The starting design is an 84-residue minibinder that lays its first strand alongside a strand of the target, a MobA-like NTP transferase domain-containing protein from Campylobacter, and rests its first helix on the neighbouring surface.

Target sequence: MSNAIIMAAGLGSRLKEYTKTTHKSLFLVDNVPNLERTIRYLNEIGIDEIHIVIGYLSEQFLYLKDKYKNINLIFNSDFATKNNAYSFKLAIDYFSDSFIIDADVVLLKNIFSLETRSTYYTTLRRKTQKAEWIVCADEKDRVFDIKICTDEKPSLLGISYFTKEDAKIIKDEIYNLDDDYFLDSKLYYDNVIAKLIDKISIYSKFIDPNYVCELDDIKDIDELKEKLNGKFSRN

Starting binder: MSGLVVSIRDVRDDDLPEYVRRIRVRARLDDADEETLREVLEIFTMVLAWALSRYDVLSVEGRVERSEEGYIDFIMDIYVRERR

Co-folded model of the target and the binder:
């Protein structure tokens, strides 16, 4: 019954990238396109209804419908002018008992589990000069605040899960957003959820930073190779 | 800002034989201006060409619908089966 919504529109929204550039979500990580790695992990836990929101690169994604069952591709022609929250709104009818997954997260191990409550997956990032979405949770892991700052504390990984009940509250808020909200490049769907933190029950789930990295850093690719080559020897 | 949204998904139907897939391409428009219609044509053609290159295409059905909200939906259903 759970599904997944994968947010890939931001990775292909630039005009320079649509001519001859492979979409970043399809870059090979250890000889597997990264998006397929995520799809396979979801399939392993029984999630095969997958909705992928893309900006511009529909042809590059079409082969996924041949290779994996129950893929829905949602193409946003306004990817260059409307923000991440708008892209999420295009998938909103499918948002019920759903994972929401950023396409640029690289999973070195299957860290998905079937969730029964709304969950923010978090990790600890080393050496960041940019602000991160720090997840503030109490001693029972209930999230009570999200802070955008440079502290070295657990921050949003880019994977979350929302129950049908919490998703309804989030959907109602998104439907009530002014159109100007979607034109502000600094706003994300995450901002909408952060405003609702007191009205829904989200729990944090910490993911060992050795199991994840991001695509945007060439150094992350080198770290990935080390993790894949050296970390599975028997003790 | 065209307002064009295209989705490409499998639509299951109890009446379809198990070996047949229905791939639905839906283009939802705010306004059917010439530039938007050109984009719809290009995308529909691209998806159909892909389906023809990959599958046995059994039939293609098209329709246009108006939603209660005033959107215009162009829908192309491509019925396919695996090649032998």
């Amino acid at each position: 019954m759970s599904n997944a919504i994968i947010m890939a529109a931001g990775l292909g929204s630039r005009l320079k990238e649509y001519t001859k550039t492979t979409h970043k979500s399809l870059f090979l990580v250890d000889n597997v396109p990264n998006l397929e790695r995520t799809i396979r992990y979801l399939n392993e836990i029984g999630i095969d209804e997958i909705h992928i929101v893309i900006g511009y690169l529909s042809e590059q994604f079409l082969y996924l419908k041949d290779k994996y069952k129950n893929i829905n591709l949602i193409f946003n022609s306004d990817f260059a002018t409307k923000n991440n929250a708008y892209s999420f709104k295009l998938a909103i009818d499918y948002f019920s008992d759903s994972f929401i997954i950023d396409a640029d997260v690289v999973l070195l191990k299957n860290i998905f589990s079937l969730e029964t409550r709304s969950t923010y997956y978090t990790t600890l990032r080393r050496k960041t000069q940019k602000a991160e979405w720090i997840v503030c949770a109490d001693e029972k892991d209930r999230v009570f605040d999200i802070k955008i700052c440079t502290d070295e504390k657990p921050s949003l990984l880019g994977i979350s899960y929302f129950t049908k009940e919490d998703a309804k509250i989030i959907k109602d808020e998104i439907y009530n957003l002014d159109d100007d909200y979607f034109l502000d490049s600094k706003l994300y769907y995450d901002n909408v959820i952060a405003k609702l933190i007191d009205k829904i029950s989200i729990y944090s789930k910490f993911i060992d930073p050795n199991y994840v990295c991001e695509l945007d850093d060439i150094k992350d690719i080198d770290e990935l190779k080390e993790k894949l080559n050296g970390k599975f020897s028997r003790n | 800002m065209s307002g064009l949204v295209v989705s490409i998904r499998d639509v299951r139907d109890d009446d379809l034989p198990e070996y047949v897939r229905r791939i639905r391409v839906r283009a939802r428009l705010d306004d059917a201006d010439e530039e938007t219609l050109r984009e719809v044509l290009e995308i529909f053609t691209m998806v159909l060409a892909w389906a023809l290159s990959r599958y046995d295409v059994l039939s293609v059905e098209g329709r246009v619908e108006r939603s209660e909200e005033g959107y215009i939906d162009f829908i192309m259903d491509i019925y396919v089966r695996e090649r032998r």

Binder V6 and I8 form backbone hydrogen bonds with target F75 and L73. From the binder's helix, I43 meets target F75, while M46 and W50 cover target L62. Salt bridges join binder D10 to target K65 and binder R54 to target D66. Plausible as they may be, all structures and binding effects here are computed, not measured. Each candidate alters the template, meaning the best binder so far.

S7P, in the first strand, makes the design less likely to bind, by the model. The serine only grazes target N72, L73 and I74, and the proline variant cannot be placed reliably. Proline lacks a backbone NH and fits poorly in a sheet, so it probably distorts the strand that pairs with the target.

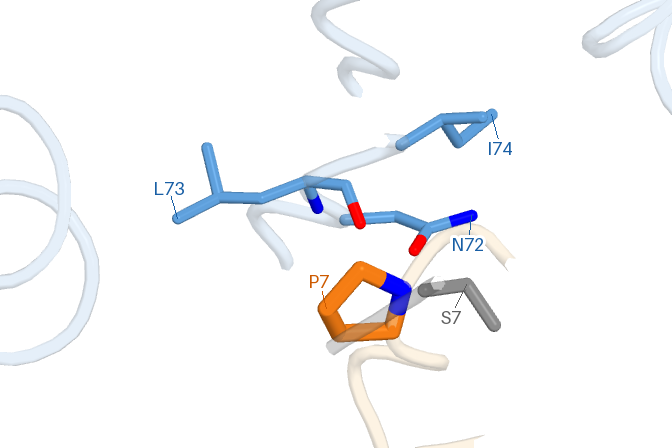
S7P overlaid on the template's pose near target N72, L73 and I74, with the old side chain gray, the new one orange and target residues blue. The close-ups each come from a single predicted structure, whose polar contacts are dashed; the text goes by what most predictions agree on, which may be fewer bonds.

With V47L in the first helix, predicted binding is weaker. Valine makes marginal contact with target L62, and the leucine candidate's position on the target is uncertain. The longer side chain may crowd its surroundings, though the contacts do not show this.

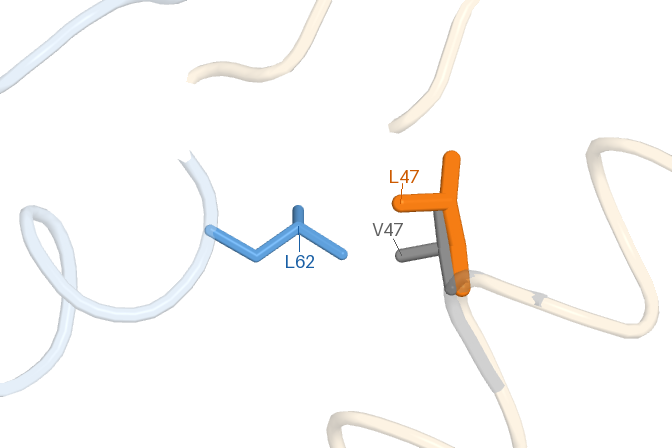
V47L overlaid on the template's pose, beside target L62.

The I8D candidate scores below the template. Isoleucine lies against target K65 and L73 within the paired strand, whereas aspartate yields no trustworthy complex. The likely cost is putting a charge where a hydrocarbon side chain had been packed.

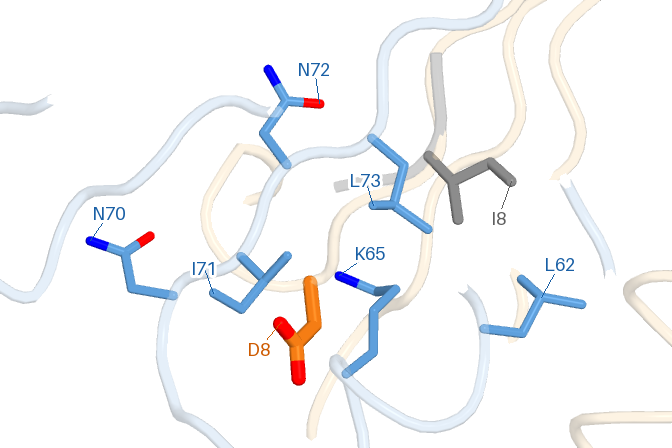
I8D shown in the template's pose, with target L62, K65 and L73 around it.

L4F, early in the first strand, leaves predicted binding about the same. Both side chains lean on target S77, although the backbone hydrogen bond to that serine is absent with phenylalanine. The ring finds no new partner, and the template keeps leucine.

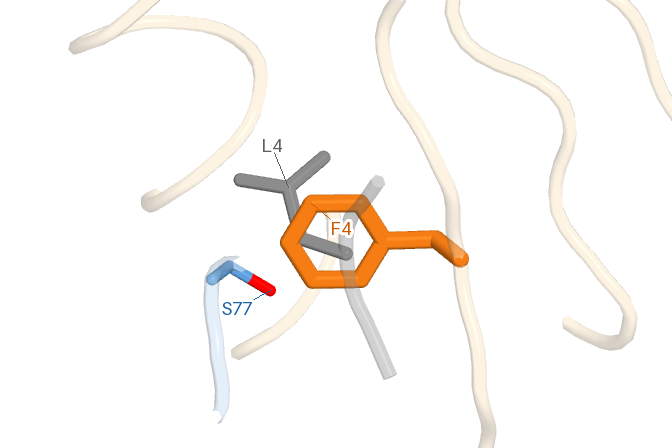
L4F next to target S77.

The modelled interaction gets weaker with D10I. This first-strand replacement removes the carboxylate that pairs with target K65, and no dependable arrangement emerges for the variant. The salt bridge appears to be worth more here than added hydrophobic surface.

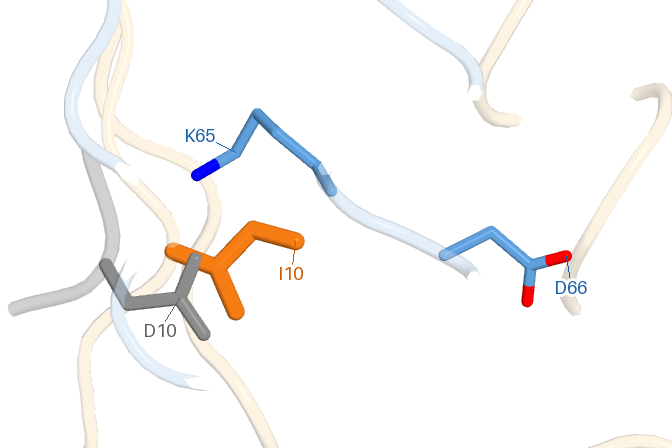
D10I superimposed on the template's pose, near target K65 and D66.

L4W scores about level with the template and is not adopted. Leucine's contact is with target S77, but the tryptophan variant's placement is too doubtful for a comparison. Together with L4F, this suggests that extra bulk at position 4 offers little.

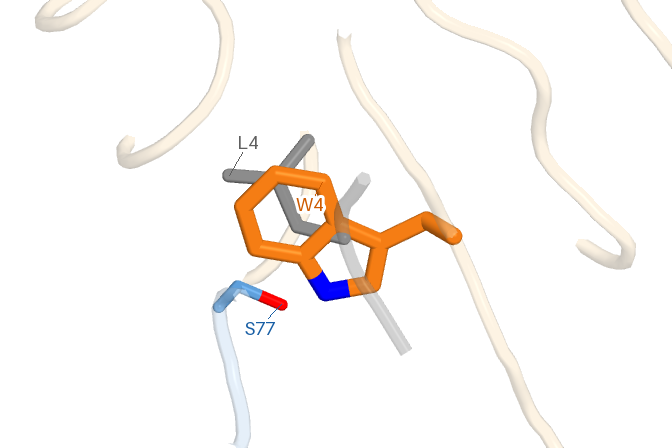
L4W and target S77.

I8L is expected to be a stronger binder and becomes the template. Leucine keeps the backbone pairing with target L73 and the packing against K65 and L73, and it also reaches target F75. Moving the side-chain branch one carbon outward seems to suit this hydrophobic patch. Elsewhere, binder M46 gains contact with target F75, and binder E39 settles on target S77, near the similarly charged D78. Binder L4 and V5 lose their hold on target S77 and L90.

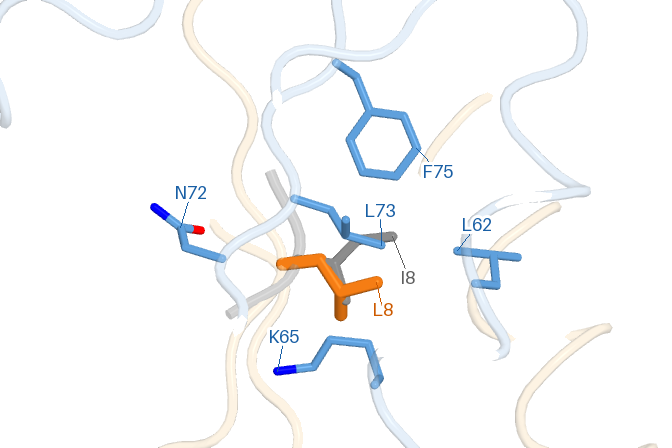
I8L among target L62, K65, N72, L73 and F75.

Next door in the strand, R9H weakens predicted binding. Arginine rests against target N72, while histidine only brushes N72 and K65. The shorter ring presumably cannot supply the packing of the long, flexible arginine.

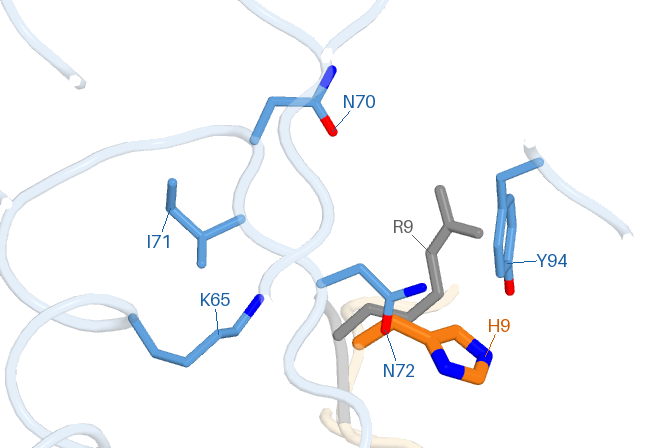
R9H with target K65, N70, I71, N72 and Y94.

I23L, in the second strand, scores above the template and is carried forward. Isoleucine has no consistent partner on the target, and leucine just reaches target K65. Binder V5 also regains its contact with target L90. With so little direct contact, the benefit may come from a subtle change in how the binder packs and sits.

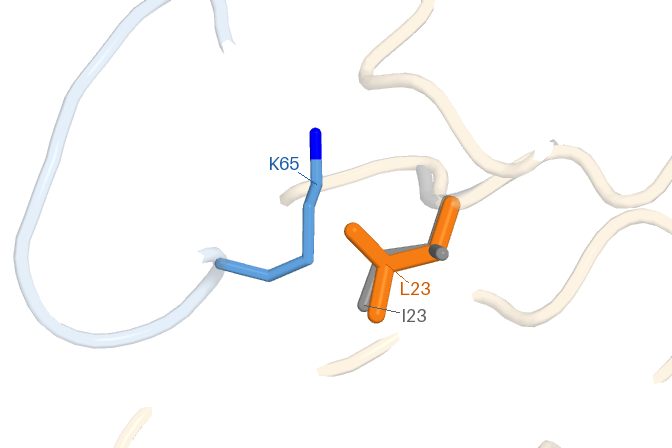
I23L near target K65.

By the model, S7N is far less likely to bind. The serine skims target N72 through F75, and the asparagine variant has no well-defined placement. Since proline also does poorly, this spot along the paired strands may need a small residue that leaves the backbone undisturbed.

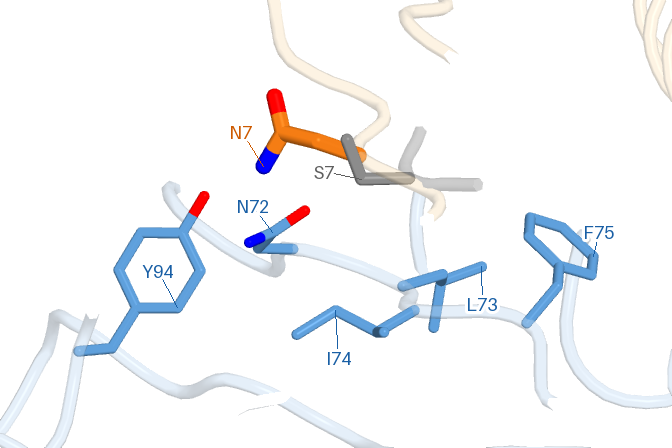
S7N overlaid on the template's pose, alongside target N72 through F75 and Y94.

Predicted binding is much weaker with the loop replacement E82K. The glutamate sits near target D66, another negative charge, so lysine might seem the better match. Yet the candidate gives no reliable complex, and the contacts do not explain the loss.

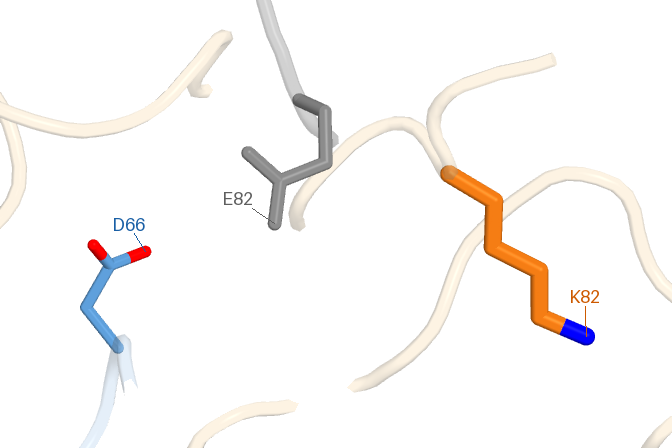
E82K shown in the template's pose, near target D66.

W50F scores far below the template. From the first helix, tryptophan spans target L62 and K65, but with phenylalanine the binder's placement becomes uncertain. The broad indole probably covers the leucine and the lysine's hydrocarbon stem in a way the smaller ring cannot.

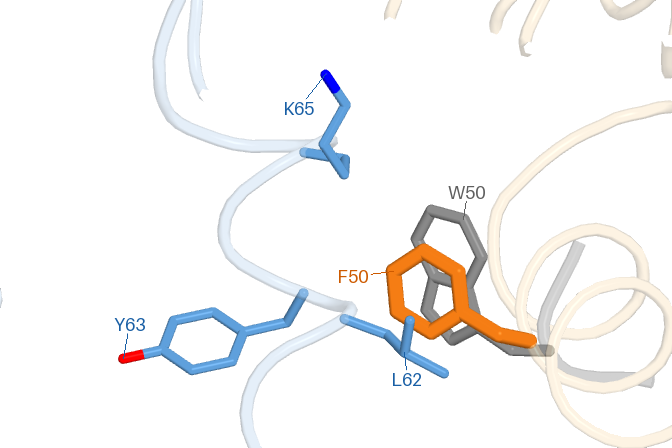
W50F superimposed on the template's pose, with target L62, Y63 and K65.

With R28K+Y55F the modelled interaction gets stronger, and both replacements enter the template. In the second strand, R28 has no lasting target contact, whereas K28 forms a salt bridge with target D93. In the loop, F55 gives up the tyrosine's hydrogen bond to target D66 and touches it only lightly. The new charge pair is a plausible source of the gain, but neither replacement is tested alone.

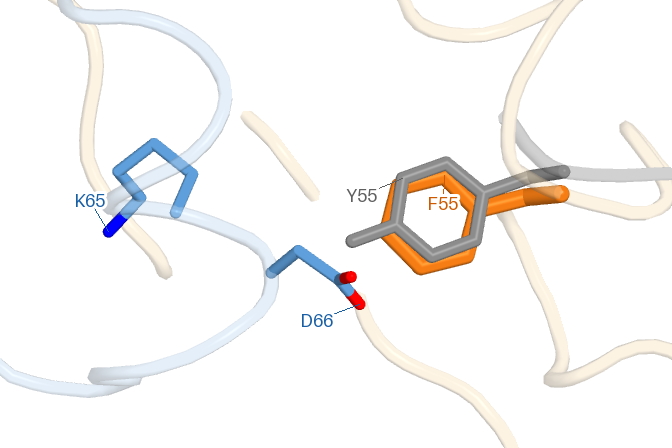
Y55F beside target K65 and D66.

L8F+R9A is expected to be a much weaker binder. Phenylalanine retains the leucine's contacts and adds target L62, and alanine still meets target N72, so the list of partners does not account for the drop. An oversized ring, the loss of arginine's long side chain, or both could be responsible.

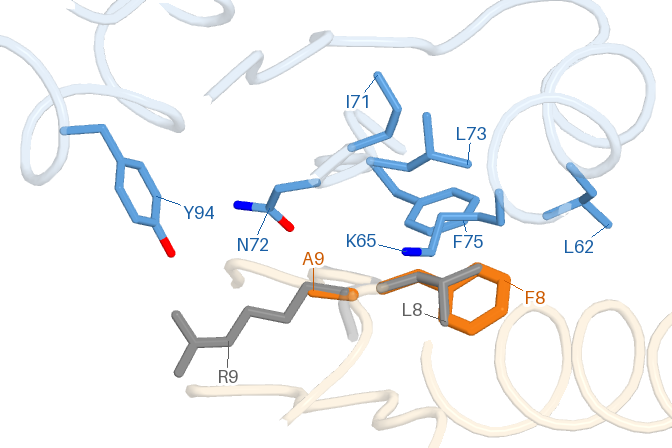
L8F+R9A with nearby target residues, including L62, K65, N72, L73 and F75.

L8Y makes predicted binding far weaker. Leucine nestles against target K65, L73 and F75, while the tyrosine variant cannot be positioned with confidence. Taken with the other replacements here, this points to a site suited to a medium-sized aliphatic side chain.

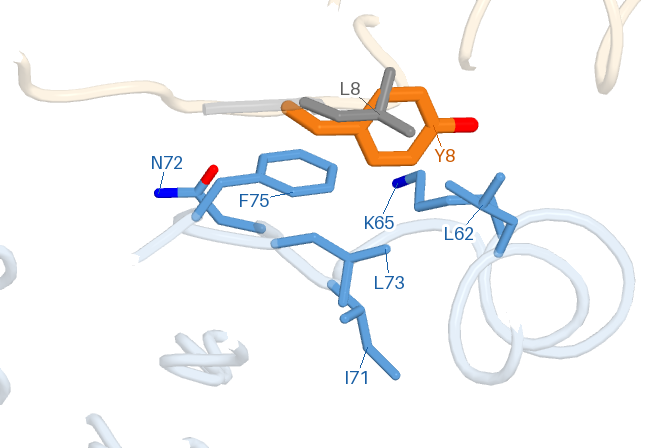
L8Y overlaid on the template's pose, amid target L62, K65, L73 and F75.

The helix replacement I43K scores below the template. Lysine lies against target F75 as isoleucine does, and binder E39 is no longer close to the negative charge of target D78. Any relief from that is apparently outweighed by setting a charged residue against an aromatic ring in place of a compact hydrophobic one.

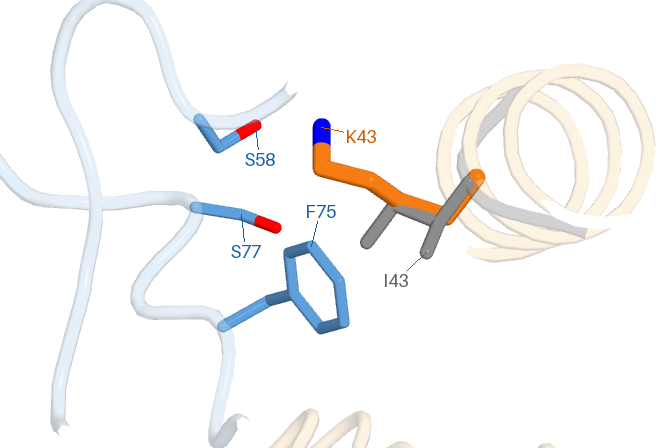
I43K with target S58, F75 and S77.

M1L leaves the modelled interaction essentially unchanged, so methionine stays. At the binder's N-terminus, methionine touches target K82, while leucine contacts target D179 and forms a backbone hydrogen bond to it. This end of the chain may be flexible enough to trade one partner for another.

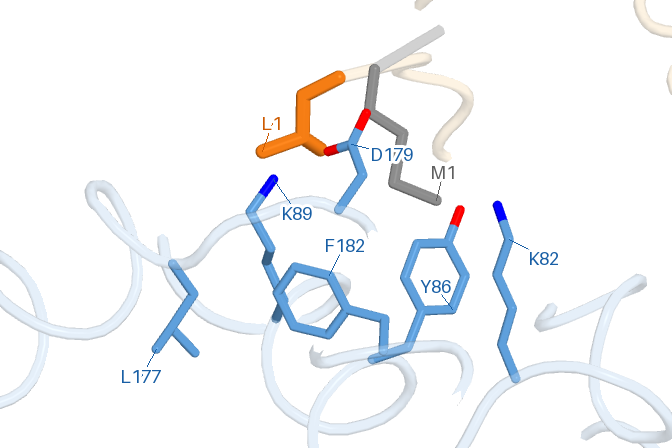
M1L near target K82, Y86, D179 and F182.

E39K, in the first helix, is more likely to bind, by the model, and is kept. Lysine preserves the packing against target S77 and forms a salt bridge with target D78, where glutamate had faced a charge of its own sign. Turning repulsion into attraction is the natural explanation.

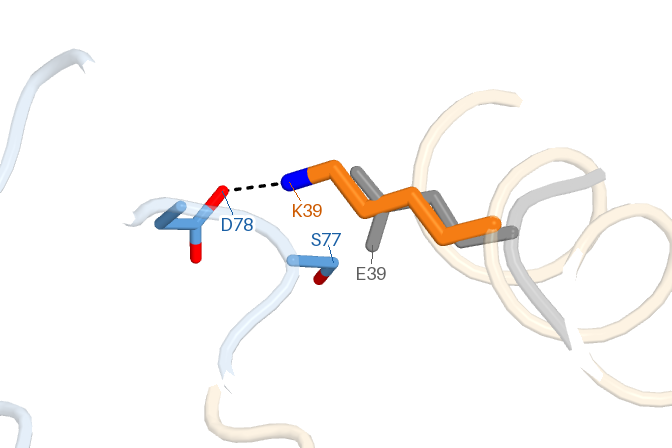
E39K beside target S77 and D78.

The best design overall carries I8L+I23L+R28K+E39K+Y55F. It scores far above the starting design, and its interface is predicted with confidence.

Final binder: MSGLVVSLRDVRDDDLPEYVRRLRVRAKLDDADEETLRKVLEIFTMVLAWALSRFDVLSVEGRVERSEEGYIDFIMDIYVRERR

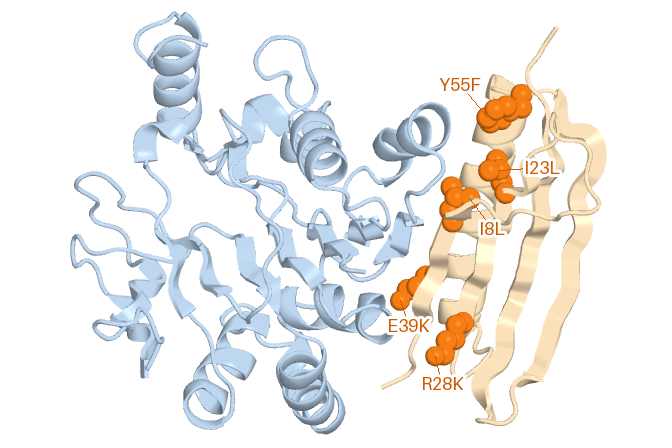
The whole final complex, with the target pale blue, the binder pale orange and the side chains that differ from the start as orange spheres.

The predictions favor a binder whose first strand pairs with target L73 and F75 through positions 8 and 6. Among the residues tried along that strand, they prefer a small serine at 7, leucine at 8, a long arginine at 9 against target N72, and aspartate at 10 for target K65. On the binder's helix, they favor hydrophobic I43 over target F75, with M46 alongside, and a full-sized tryptophan at 50 over target L62 and K65. Leucine is also preferred at binder position 23, perhaps indirectly.

Around this core, the favored design meets the target's acidic residues with positive ones: binder K39 with D78, R54 with D66, and K28, tested only together with F55, with D93. Larger rings at binder position 4 and leucine at 1 bring no predicted gain. The predictions argue against proline or asparagine at 7, aspartate or tyrosine (and possibly phenylalanine) at 8, histidine at 9, isoleucine at 10, lysine at 43 and a smaller ring at 50. They also disfavor lysine at 82, so a nearby like charge is not sufficient reason to reverse a binder residue's charge.